Side-chain preferences of a minibinder against a putative bacterial acetyltransferase

The surface covered by the binder on this putative bacterial acetyltransferase is assembled from strands, loops and helical segments, and it mixes charged and polar groups with nonpolar side chains. The binder is a helical miniprotein of 75 residues.

Target sequence: MEEIQYKKLDADCFNTHSLDSFVRHQAVTECWREVDHKWVLVPNPFVENWTIEQCREVAGDIVQHMNQDQTGFGAFDGERISGFATVSHDIFGESANYVELVCFQVSEEYRHRGIGRKLFTMICEEAMQLGADKLYISGHSSKESQAAYQALGCRHADEINEILAEKEPFDVQLEYIL

Starting binder sequence: MTLIGYELKIEKLKQEAQDYINTIIWLIEQLKKNGANERLRKILEKAIKKFKKQLKKTEEEVEEFERKAEEEYGQ

In the starting design, the binder's first helix runs from target Gln54 and Glu57, past the loop bearing Glu168, Pro169 and Phe170, to the strands bearing Arg33 and Val42. Its second helix reaches target Asp36. Each candidate is made by editing the parent sequence, meaning the best binder so far, and is compared with it. All structures and outcomes are computed, by predicting the complex and scoring its interface, and none is confirmed by experiment.

(1) The first candidate carries arginine in place of Tyr20, an edit predicted to be harmful. In the parent sequence, this first-helix tyrosine lies against target Phe170. With arginine the binder cannot be placed reliably, so its new contacts are unknown, but a flexible, charged side chain is plausibly a poorer partner for the phenyl ring than another aromatic group.

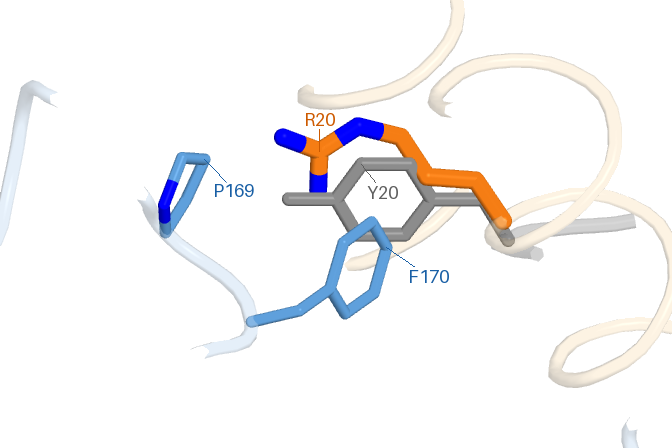
Arginine in place of binder Tyr20 near target Pro169 and Phe170, with the old side chain in gray, the new one in orange and target residues in blue. Each close-up shows one of several predicted models, with close polar atoms joined by dashes; a bond that most other predictions lack is treated as absent in the text.

(2) Isoleucine in place of Trp26 is predicted to destabilize the complex severely. The tryptophan, further along the first helix, rests on target Val42 and Pro43, whereas the candidate has no dependable modelled position. Since isoleucine is also hydrophobic, the breadth of the indole ring probably matters here.

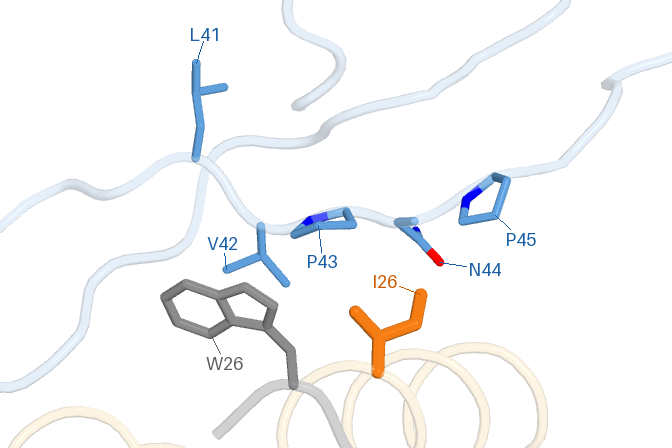
Isoleucine in place of binder Trp26, beside the target segment from Leu41 to Pro45.

(3) With glutamine in place of both Gly5 and Glu11, the modelled interface improves. Neither original residue, early in the first helix, keeps a contact with the target. Binder Gln5 now lies along target Glu57 and hydrogen bonds to it, while binder Gln11 grazes target Gln54. The new bond, better helix propensity and less negative charge near an acidic patch could each contribute, but the edits are not tested separately. Both enter the parent sequence.

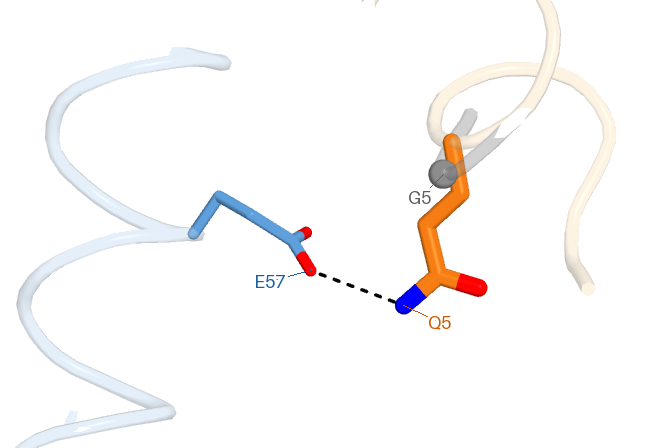
Glutamine in place of binder Gly5, with target Glu57.

(4) Arginine in place of Glu45 is predicted to be harmless but brings no gain. Neither side chain engages the target consistently from this second-helix position, which probably explains why the charge reversal is tolerated. The parent sequence keeps glutamate.

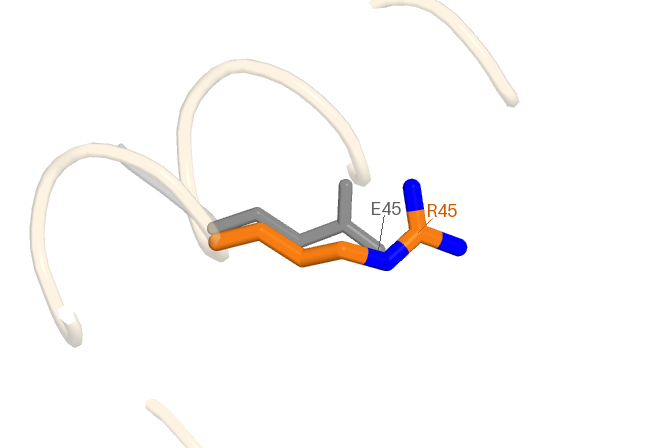
Arginine in place of binder Glu45, with no target residue close enough to be drawn.

(5) This candidate combines lysine in place of Asp19 with glutamate in place of Tyr20, and it is far inferior by the score. Binder Asp19 hydrogen bonds to target Asn44 and touches Phe170; the lysine instead reaches target Phe46 and forms a salt bridge with Glu48. The glutamate still meets target Phe170, though without an aromatic face. Elsewhere, binder Phe51 gains contact with target Arg33 and Phe170, and binder Trp26 loses target Val40. The new contacts evidently fail to compensate, although the loss cannot be assigned to either edit.

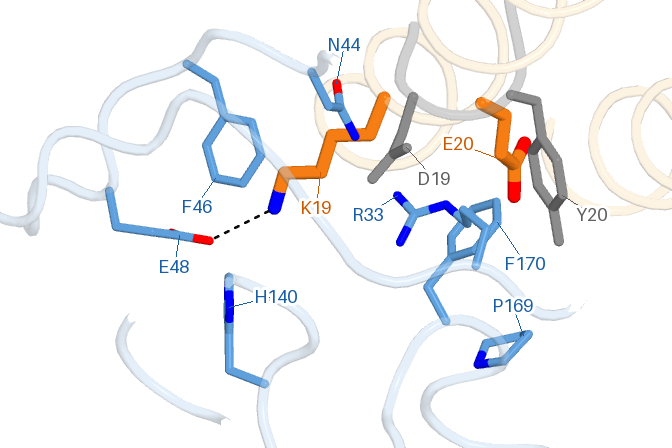
Lysine in place of binder Asp19 and glutamate in place of Tyr20, among target residues including Arg33, Asn44, Phe46, Glu48 and Phe170.

(6) With glutamine in place of Thr23 and histidine in place of Ile43, the modelled interface deteriorates sharply. On the first helix, glutamine stays against target Arg33 but lacks the threonine's hydrogen bond to it. On the second, histidine only brushes target Asp36, where isoleucine sits closely. Either loss may matter, and a new contact between binder Trp26 and target Val35 does not offset them.

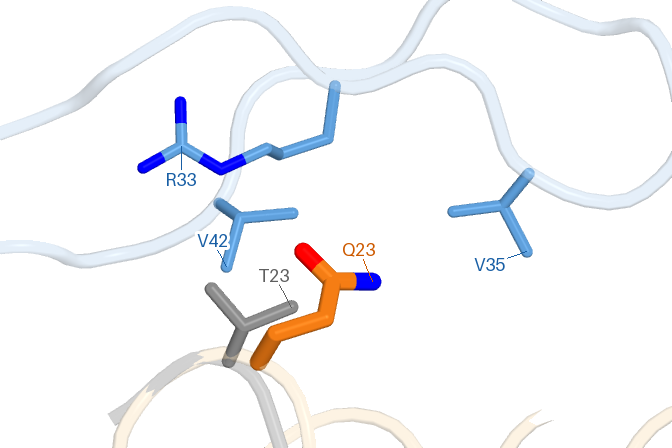
Glutamine in place of binder Thr23, with target Arg33, Val35 and Val42.

(7) Threonine in place of Asp19 is predicted to destabilize the complex. It touches target Asn44 and Phe170, and binder Glu16 gains contact with Phe170 too, but the aspartate's hydrogen bond to Asn44 disappears. This single edit suggests that the position needs a well-placed polar interaction as well as a side chain that fills the space.

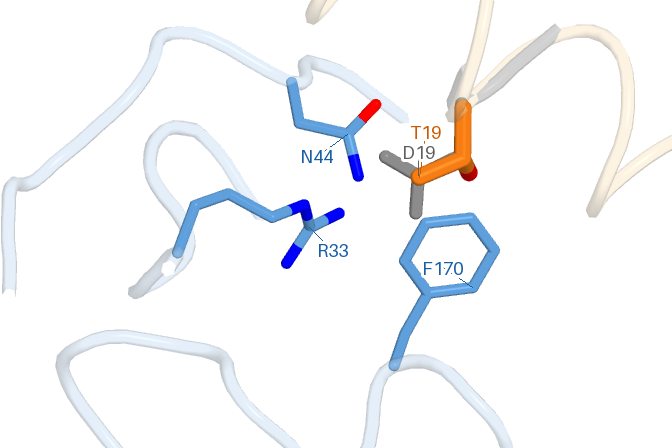
Threonine in place of binder Asp19, with target Arg33, Asn44 and Phe170.

(8) Valine in place of Ile21 leaves the modelled interface essentially unchanged. Although its neighbours in the first helix meet the target, this position makes no lasting contact with either side chain, so removing one carbon appears to cost little. The edit is not carried forward.

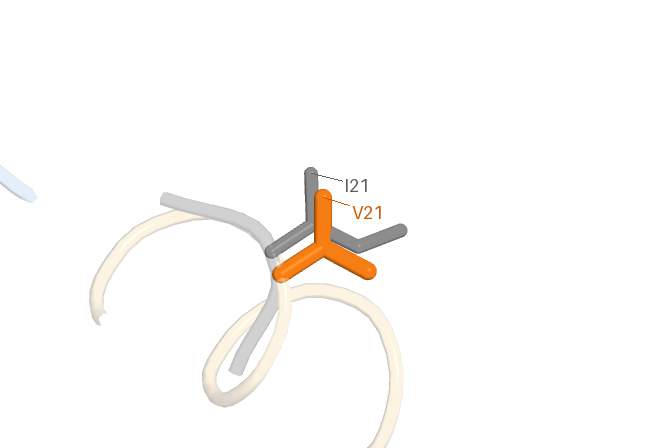
Valine in place of binder Ile21, with no target residue near enough to appear.

(9) Arginine in place of Glu16 is predicted to be helpful. The original first-helix glutamate holds a negative charge close to target Glu168. Arginine forms a salt bridge with that residue, hydrogen bonds to the backbone of target Lys167 and lies across Pro169 and Phe170. The gain probably comes from turning repulsion into attraction with a side chain long enough to follow the loop. This candidate becomes the parent sequence.

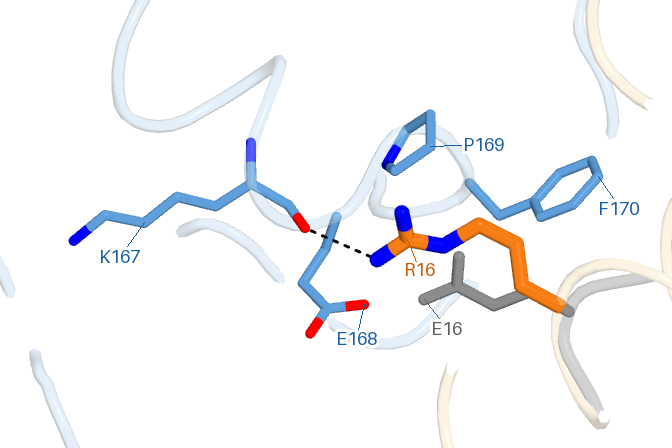
Arginine in place of binder Glu16, with target Lys167, Glu168, Pro169 and Phe170.

(10) A candidate with arginine in place of Lys50 is about level with the parent sequence by the score. Unlike the lysine, which has no persistent partner on the target, arginine reaches from the second helix to hydrogen bond with the backbone of target Glu34. Binder Leu8 also gains contact with target Glu53, but binder Gln5 loses its hydrogen bond to target Glu57. These changes may cancel, and lysine is retained.

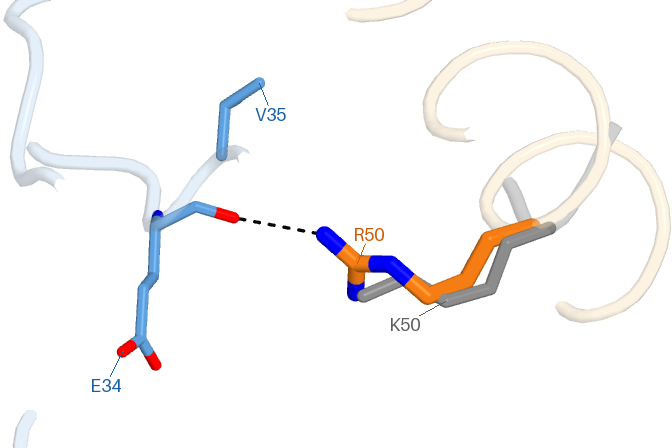
Arginine in place of binder Lys50, with target Glu34 and Val35.

(11) Glutamate in place of Thr23 is predicted to be very harmful. The threonine touches and hydrogen bonds to target Arg33, so an acid might seem a natural replacement, yet the candidate yields no trustworthy arrangement from which to read contacts. Together with candidate 6, this suggests that long polar side chains suit the site poorly.

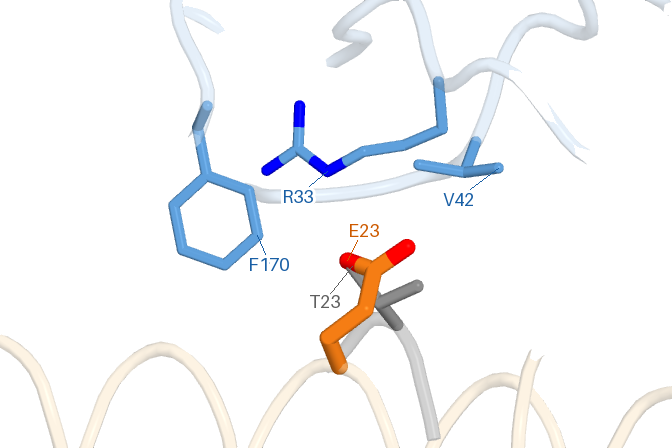
Glutamate in place of binder Thr23, with target Arg33, Val42 and Phe170.

(12) Methionine in place of Asp19, together with arginine in place of Leu27, is predicted to destabilize the complex greatly. In the parent sequence, the aspartate bonds to target Asn44, and the leucine, also on the first helix, leans on target Val35. The candidate's placement is too uncertain to interpret. Removing a polar partner and bringing charge to a nonpolar contact are both plausible causes.

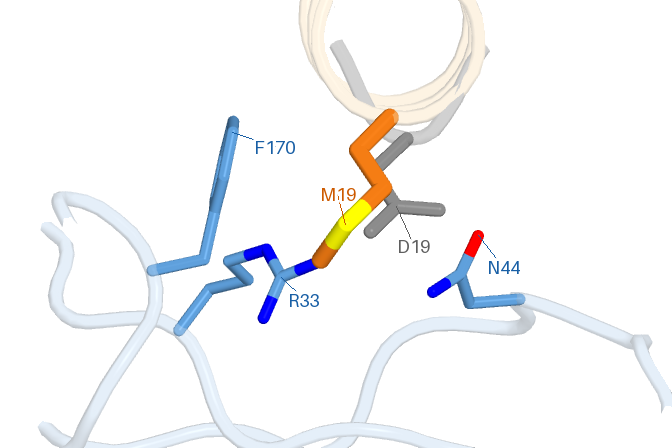
Methionine in place of binder Asp19, with target Arg33, Asn44 and Phe170.

(13) The candidate with proline in place of Arg16 and tyrosine in place of Phe51 is markedly inferior by the score. No reliable complex emerges. Proline cannot reproduce the arginine's bonds to target Lys167 and Glu168, and it tends to distort helices. It is the likelier cause, but the edit at binder Phe51, which lightly touches target Glu34 and Phe170 from the second helix, may also contribute.

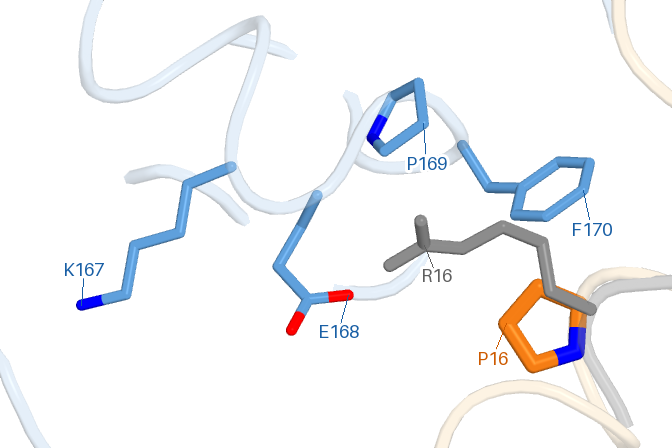
Proline in place of binder Arg16, beside the target segment from Lys167 to Phe170.

(14) With phenylalanine in place of Leu27 and isoleucine in place of Phe51, the modelled interface deteriorates substantially. The new phenylalanine keeps the contact with target Val35, and the isoleucine settles against target Phe170. Binder Leu8 and Thr23 gain contacts with target Glu53 and Phe170, respectively, and binder Arg39 forms a salt bridge with target Asp36. However, binder Gln5 loses its bond to target Glu57, and binder Arg16 leaves target Phe170. These mixed changes do not clearly explain so large a decline.

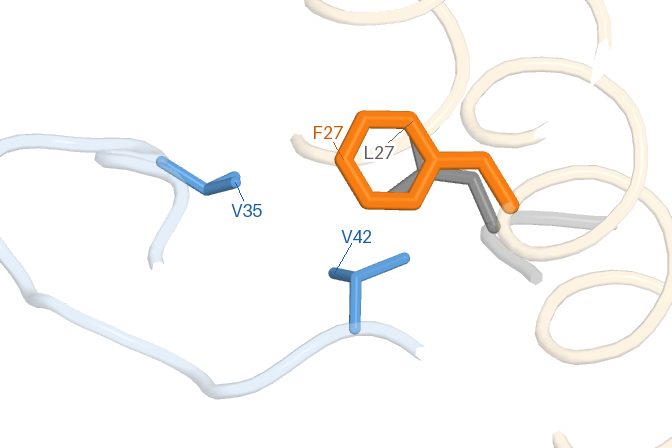
Phenylalanine in place of binder Leu27, with target Val35 and Val42.

(15) Leucine in place of Thr23 is predicted to stabilize the complex. It gives up the hydrogen bond to target Arg33 but remains against that residue and also meets target Val42, while binder Asp19 gains a salt bridge with Arg33. The site therefore seems to favor nonpolar contact, consistent with the glutamine and glutamate candidates, and leucine may leave the arginine freer to pair with the aspartate. The edit joins the parent sequence.

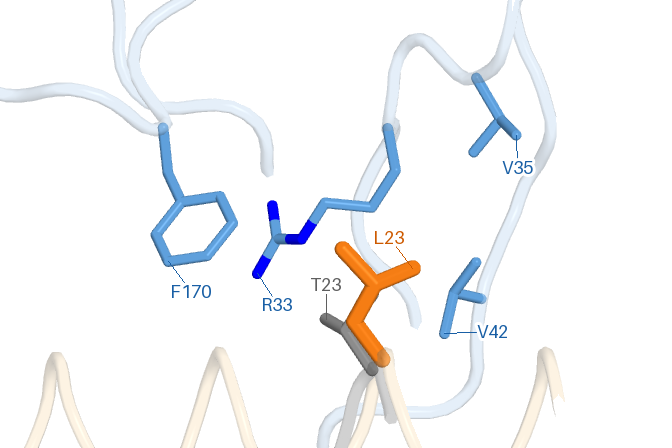
Leucine in place of binder Thr23, with target Arg33, Val35, Val42 and Phe170.

(16) Isoleucine in place of Ala47 is predicted to be harmless, without any clear benefit. The second-helix alanine only skims target Val35, whereas isoleucine fits against both Val35 and Asp36. The contacts do not show why this fuller packing brings no advantage, and the parent sequence keeps alanine.

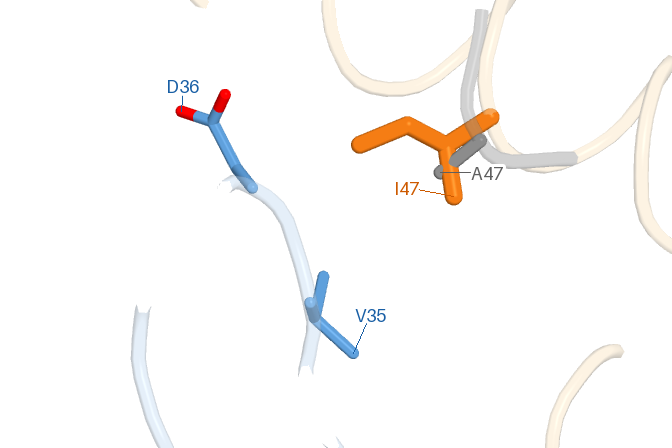
Isoleucine in place of binder Ala47, with target Val35 and Asp36.

The best design overall is candidate 15, which carries glutamine in place of Gly5 and Glu11, arginine in place of Glu16 and leucine in place of Thr23. It is far superior to the starting design by the score, and its interface is predicted with confidence.

Final binder sequence: MTLIQYELKIQKLKQRAQDYINLIIWLIEQLKKNGANERLRKILEKAIKKFKKQLKKTEEEVEEFERKAEEEYGQ

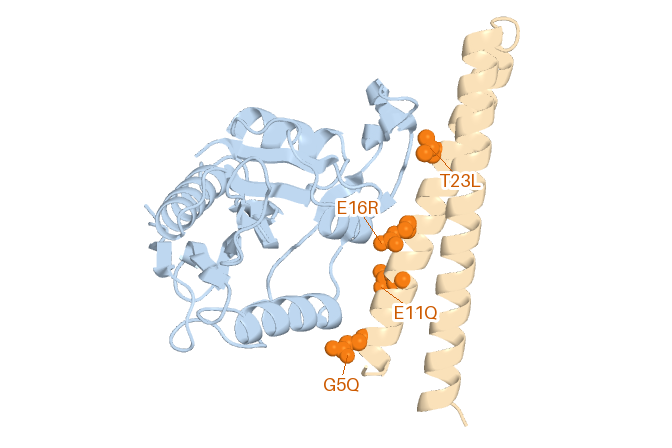
The whole final complex, with the target in pale blue, the binder in pale orange and the side chains that differ from the start as orange spheres.

Taken together, the predictions favor a binder whose first helix carries the interface. Its Lys12 and Arg16 offer positive charge to target Glu168, while its Gln5 and Leu8 provide a hydrogen bond and nonpolar contact at target Glu57, although Gln5 is assessed only alongside Gln11. In the middle, a short acid at binder position 19 links target Arg33 and Asn44, binder Asn22 also bonds to Asn44, and an aromatic ring at position 20 meets target Phe170. The target's strands are best matched by hydrophobic side chains: leucine at binder position 23, the broad ring of Trp26 and, on less direct evidence, Leu27.

The predictions disfavor glutamate at binder positions 16 and 23, threonine at 19, arginine at 20 and isoleucine at 26. Paired edits also cast doubt on proline within the first helix and on replacing binder Leu27, Ile43 or Phe51. The edits tried at binder positions 21, 45, 47 and 50 make little computed difference, even where they add contacts.